The target is a bL12 family ribosomal protein from Treponema.

Target sequence: MKKIIHIIITITFLALLNSCTHNSNDDIKKDSPSTNITQNQFSQNSTDNEEEQAEFTVILESFDPAKKMDVIKAVKAATGLGLKEAMAIVTGAPQVVKEGVSKADADKLIADITAAGGKVSKK

Starting nanobody, numbered sequentially along the chain: QVQLQESGGGLVEAGGSLRLSCLGSGLFSSIALLGWFRQAPGKEREFVASIEMGNGNTNYADSVKGRFTISRDNAKNTVYLQMSSLKPEDTAVYYCAGLTDDEDEVWGQGTQVTVSS

In silico complex, binder last:
């Protein structure tokens, strides 16, 4: 029937990850003040000051083999790597996808890769 | 600039065998993963088998494990799907597809496989 047309359209729809995140303006204010030992404005107590972990490592633990192409595309989008590098990550699972990311970014990466058929954790 | 063309489909009796071929042209060496998919009338396309072009690792759908074998011949830019012990439920249009850096996915036009009981 007309599946070939639908398949092509669906594939191109996933190329939207060209959008960049311009949220670096958040970055502006955080250099320093809290490191002057007095933590006086930052004294909301996240518990025992084992600072809520600010950077995470996202790990692909496994994937659904039937969705391997989708998982590879999701990892490629998540990392910005080329296809062969993204495929090496997926094929080498358990494998690090990305490290040094914020909690929000890690949670988004996990959501995106899980939706594609991967099993993902952060550490 | 990669094109894929399937061939080898046809009518076969249940229990029989058939070999599909996926011939690549253009920058075939840019394909990192090549797979077979199938679609029966009125159903969604489903994964059948895949092969990683760099290391030869294969994956199979549970419904075809032990009956289908994917392989490649690098000298001929061709990937094969050897189908054995065919069942009427294997009747479908079979597509080969590859992942590339340039286009993300490339697809052939499909070849019909019909398994009669």

Every structure and effect described here comes from computer prediction, not from measurement.

The first variant, L99A/D101L, changes the binder's CDR3. L99 lies against target residues M69, I72, K73 and L83, while D101 only grazes the target's K76 and L83. The pair is disfavored by the calculation, which finds no reliable placement for the nanobody. Alanine would remove much of a hydrophobic contact and leucine would remove a negative charge near a lysine, but this variant cannot separate the two effects. The starting design remains the current lead.

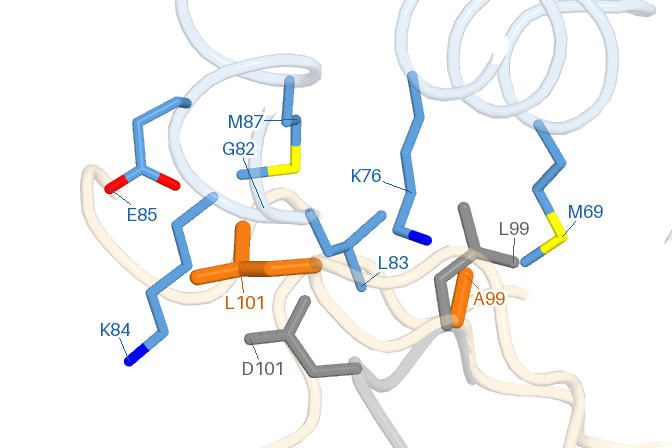
L99A/D101L overlaid on the earlier pose near target M69, K76 and L83, with old side chains in gray, new ones in orange and target residues in blue. The close-ups each come from a single predicted structure, whose polar contacts are dashed; the text counts only contacts that most of the models share.

E52L edits CDR2, where the glutamate forms a salt bridge with target K68, donates or accepts a hydrogen bond at target T91 and rests against target M87. This edit is expected to hurt. The model no longer settles on a binding geometry. Leucine could suit the methionine, but it offers neither a charge to the lysine nor a polar partner to the threonine, which probably matters more.

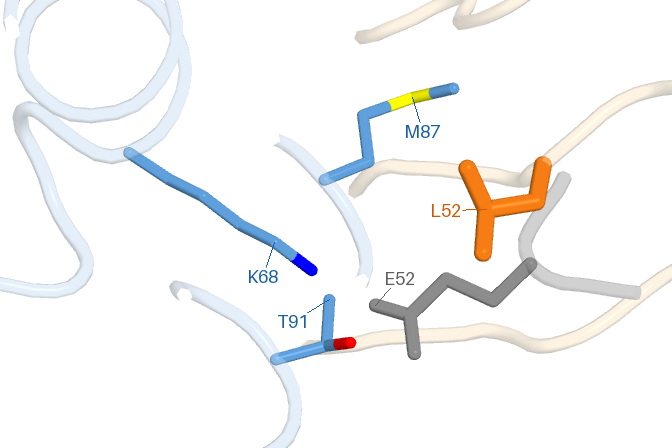
E52L with target residues K68, M87 and T91.

In CDR1, A32S adds a hydroxyl to an alanine that touches target L83. The change is computed to be unfavorable, and the predicted docking becomes uncertain. A hydroxyl pressed against a leucine gives up water without gaining a hydrogen bond, so a plausible reading is that this small space suits a nonpolar group.

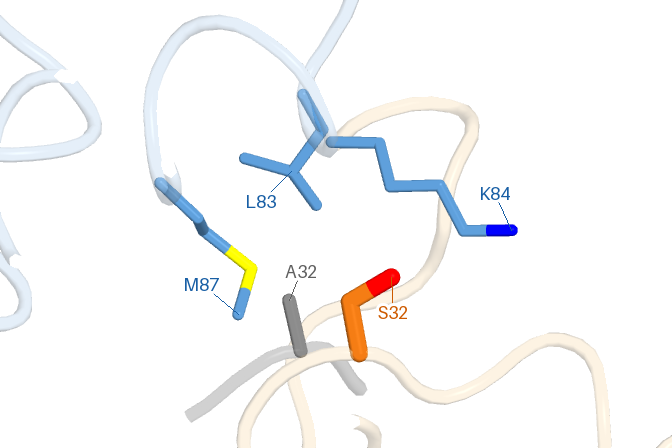
A32S beside target L83, K84 and M87.

E105W replaces a CDR3 glutamate that lies along target K73 and forms a salt bridge with it, while also sitting near the like charge of target D70. The calculation disfavors the tryptophan and gives no dependable arrangement of the complex. Any relief from repulsion by the aspartate seems too small to pay for losing the salt bridge and fitting in a large ring.

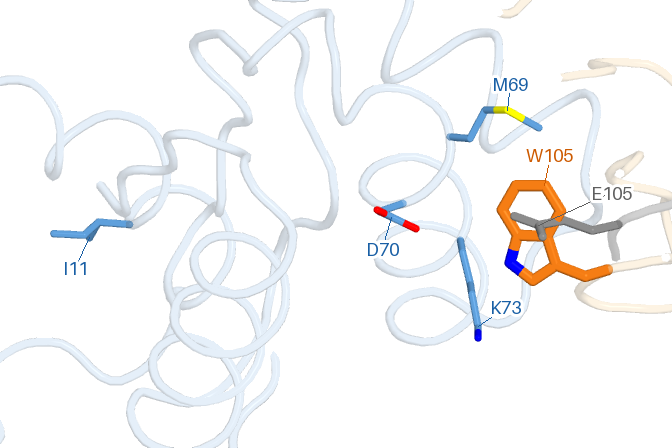
E105W with target M69, D70 and K73.

D101L now appears alone, changing the CDR3 aspartate that just brushes target K76 and L83. It too is expected to hurt, with the nanobody's position left unresolved. Such light contacts explain little, though the aspartate may support the loop's shape or complement nearby positive charge. The result also means that the outcome of L99A/D101L cannot be assigned to L99A alone.

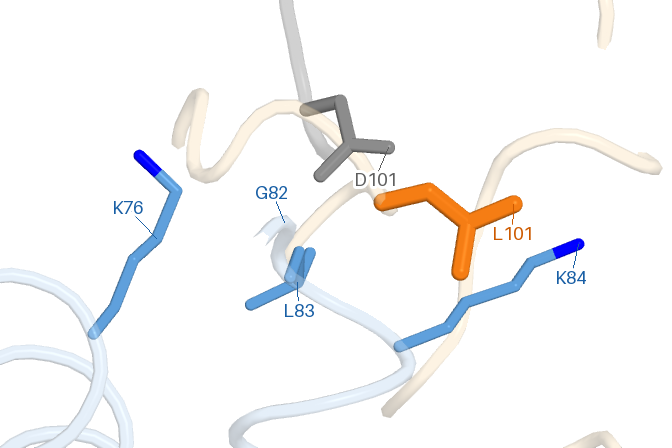
D101L overlaid on the earlier pose, near target K76, L83 and K84.

E52Y puts an aromatic ring in place of the CDR2 glutamate that meets target K68, M87 and T91. Tyrosine is computed to be unfavorable, and no well-defined complex emerges. Although it can form hydrogen bonds, it is bulky and uncharged. Together with the leucine result, this points to the salt bridge as a likely requirement.

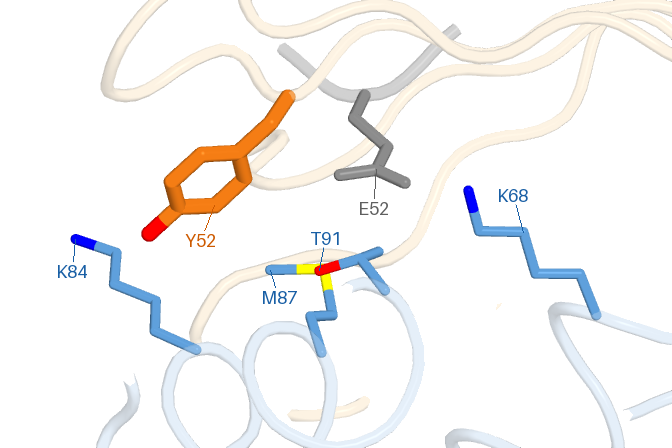
E52Y among target K68, K84, M87 and T91.

N55S shortens a CDR2 asparagine that has no persistent contact with the target. The calculation strongly favors this variant. The serine makes no lasting contact either, so the contacts do not explain the gain, and an effect on the conformation of CDR2 is only a possibility. N55S is carried forward, and this variant becomes the current lead.

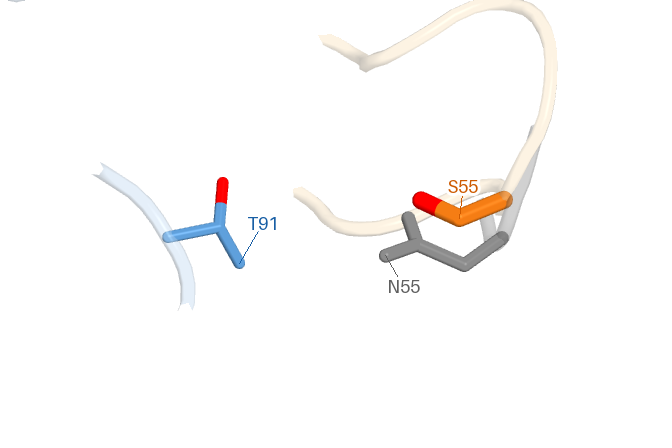
N55S with target T91.

E103Y/E105M removes two acidic side chains from CDR3. In the current lead, E103 lies against target K73 and K76 and forms a salt bridge with the latter, while E105 pairs with target K73, close to target D70. The double edit is expected to hurt considerably, and the model cannot place the binder with any assurance. Stripping negative charge from a loop that faces lysines is a likely cause, though the share of each edit is unknown.

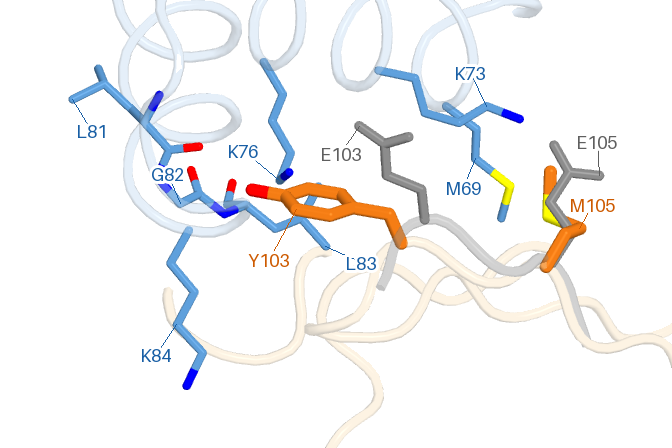
E103Y/E105M overlaid on the earlier pose, near target M69, K73 and K76.

A32L enlarges the CDR1 alanine, which in the current lead touches target M87. This is computed to be highly unfavorable. The leucine does reach further, contacting target L83 and K84 as well as M87, but more contact need not mean a better fit. Its bulk may keep the neighboring binder residues from seating well. With serine also disfavored, position 32 appears to need a side chain that is both small and nonpolar.

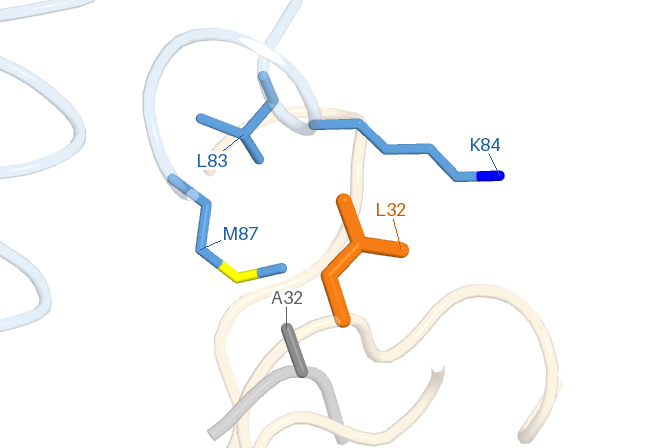
A32L against target L83, K84 and M87.

L99V trims the CDR3 leucine that nestles among target M69, I72, K73 and L83. Valine is strongly disfavored by the calculation, leaving the binding mode in doubt. It is still hydrophobic, but it is shorter and branches closer to the backbone. It probably cannot fill the patch formed by these nonpolar target residues and the hydrocarbon stem of the lysine.

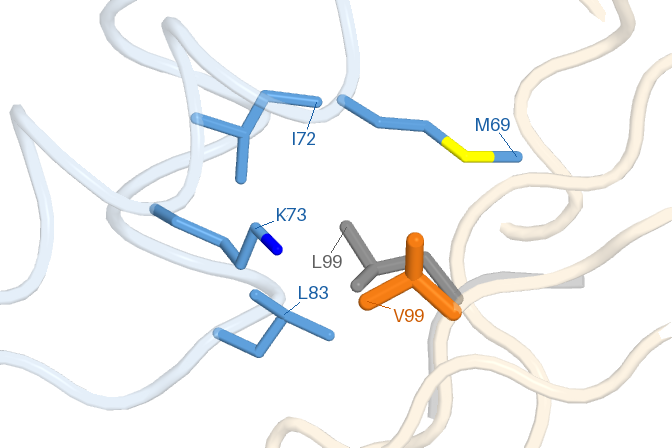
L99V overlaid on the earlier pose, with target M69, I72, K73 and L83.

L99G removes that same side chain altogether from its place against target M69, I72, K73 and L83. The edit is expected to hurt a great deal, and again no trustworthy complex forms in the model. Glycine would leave the patch uncovered and make the loop more flexible. The valine and glycine results both support the inference that leucine's reach anchors CDR3.

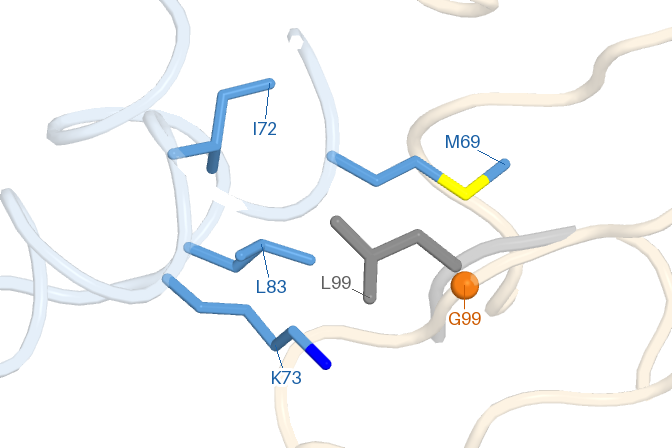
L99G overlaid on the earlier pose, with target M69, I72, K73 and L83.

In CDR2, N59R replaces an asparagine that rests on target P65 and hydrogen bonds to target K68. The computed effect is very unfavorable, with no clear orientation for the nanobody. Asparagine can accept a hydrogen bond from a lysine. Arginine cannot do so with its side chain, and it brings extra length and a positive charge that the lysine would likely repel.

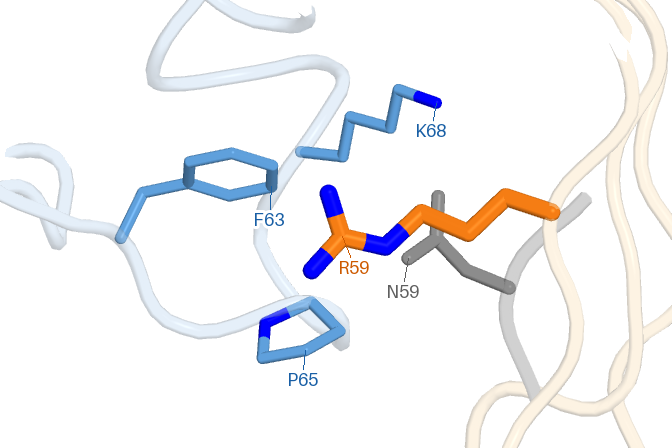
N59R near target F63, P65 and K68.

E103K reverses the charge of the CDR3 glutamate that contacts target K73 and forms a salt bridge with target K76. The calculation disfavors it by a wide margin and cannot pin down the complex. A third lysine would be brought up to two on the target, so repulsion is a reasonable explanation, on top of the attraction that is given up.

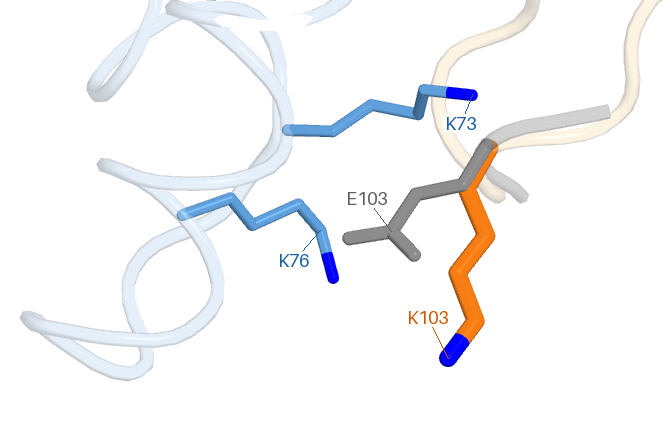
E103K overlaid on the earlier pose, beside target K73 and K76.

N57I changes a CDR2 asparagine that only skims target K68 and T91. This edit is expected to help. The isoleucine sits firmly against target T91, whose methyl group offers a small nonpolar surface. The gain probably comes from exchanging a polar group that was doing little for a side chain that covers this surface. The current lead now carries N55S/N57I.

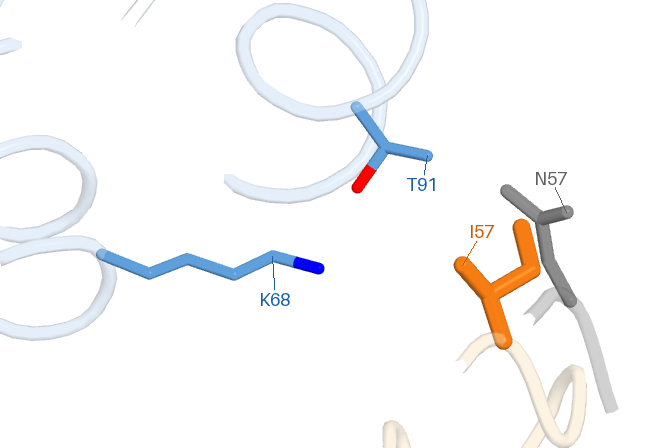
N57I with target K68 and T91.

A32S/L33I alters neighboring positions in CDR1. In the current lead, A32 touches target L83 and M87, and L33 lies against target K68 and M69. The combination is computed to be markedly unfavorable, and its docking is poorly determined. A32S was already disfavored in the starting design, so it may contribute here. Isoleucine's different branching could also spoil the fit, but this variant does not isolate that effect.

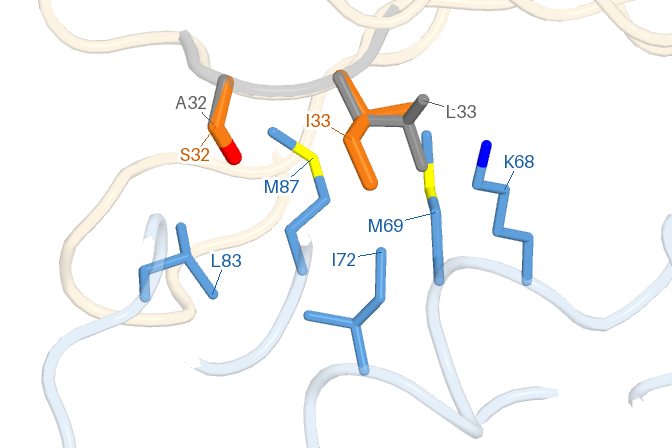
A32S/L33I overlaid on the earlier pose, with target K68, M69, L83 and M87.

E52K puts a positive charge where the CDR2 glutamate contacts target K68, M87 and T91, with a salt bridge to the lysine and a hydrogen bond to the threonine. The reversal is expected to hurt badly, and the prediction yields no convincing placement. Leucine, tyrosine and lysine all lack the carboxylate, which is the simplest explanation for their shared outcome. Lysine would also repel target K68.

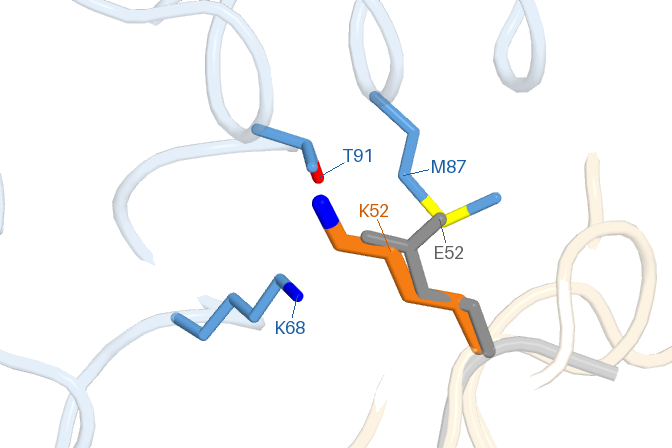
E52K with target K68, M87 and T91.

L33V shortens the CDR1 leucine that meets target K68 and M69. It is heavily disfavored by the calculation, and the binder's position becomes unreliable. As at position 99, keeping a side chain hydrophobic is not enough. Valine probably falls short of the methionine, and like isoleucine it branches next to the backbone, which may fit poorly here.

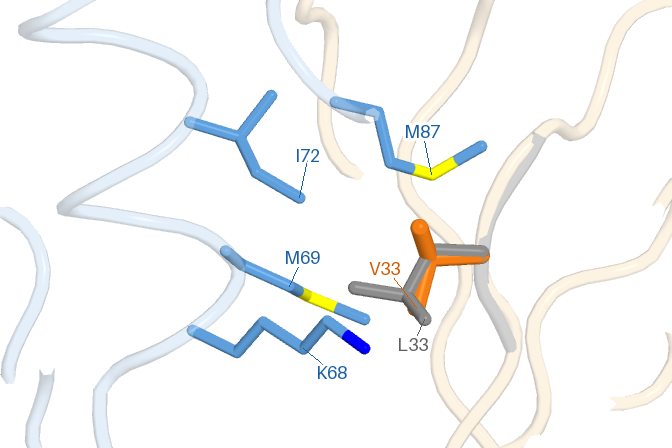
L33V overlaid on the earlier pose, near target K68, M69, I72 and M87.

G54E/T100I combines an edit in CDR2 with one in CDR3. G54 has no regular contact with the target, and T100 only grazes target L83. The pair is computed to be favorable. E54 lies along target K84 and forms a salt bridge with it, while I100 still just brushes target L83. Elsewhere, E103 loses its contact and salt bridge with target K76, and E52 no longer nestles against target K68, although their salt bridge remains. The new charge pair is a plausible source of the gain, but neither edit is tested alone. Both are carried forward.

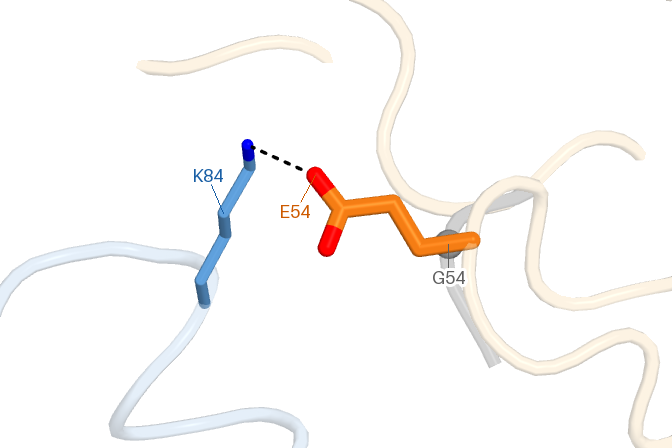
G54E with target K84.

The best design overall is therefore G54E/N55S/N57I/T100I. The calculation favors it strongly over the starting nanobody and models its interface with confidence.

Final sequence: QVQLQESGGGLVEAGGSLRLSCLGSGLFSSIALLGWFRQAPGKEREFVASIEMESGITNYADSVKGRFTISRDNAKNTVYLQMSSLKPEDTAVYYCAGLIDDEDEVWGQGTQVTVSS

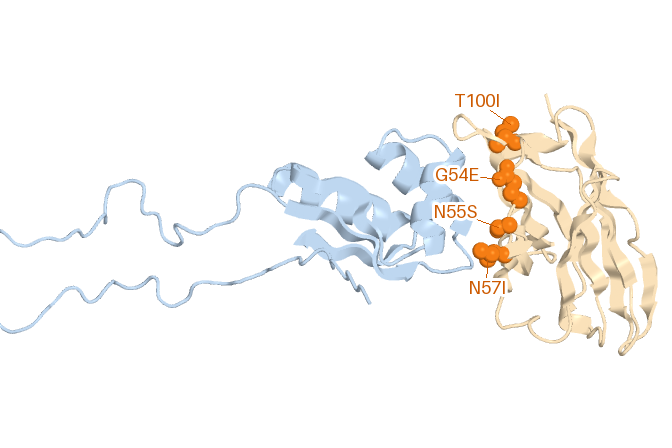
The whole final complex, with the target in pale blue, the binder in pale orange and the side chains that differ from the start as orange spheres.

For this target, the predictions favor a closely fitted hydrophobic center. Binder L99 covers target M69, I72, K73 and L83, binder L33 meets target K68 and M69, and the small, nonpolar binder A32 fits against target L83 and M87. The framework residues F37 and F47 extend this surface to target M69 and to target P65 and A66, respectively, though neither is varied here.

Around that center, the predictions favor partners for the target's lysines: binder E52 for target K68, binder E105 for target K73, and the hydrogen-bonding binder N59, also for target K68. Binder E54 adds a pairing with target K84, although its benefit is seen only together with T100I. Isoleucine suits binder position 57 beside target T91, and serine is preferred to asparagine at position 55 for reasons the contacts do not reveal.

The changes the predictions argue against are shortening either leucine, adding bulk or polarity at position 32, removing the acid at 52 or 105, and placing a positive charge at 52, 59 or 103. Replacing binder D101 with leucine is also disfavored, so even a residue that hardly meets the target should not be assumed free to change.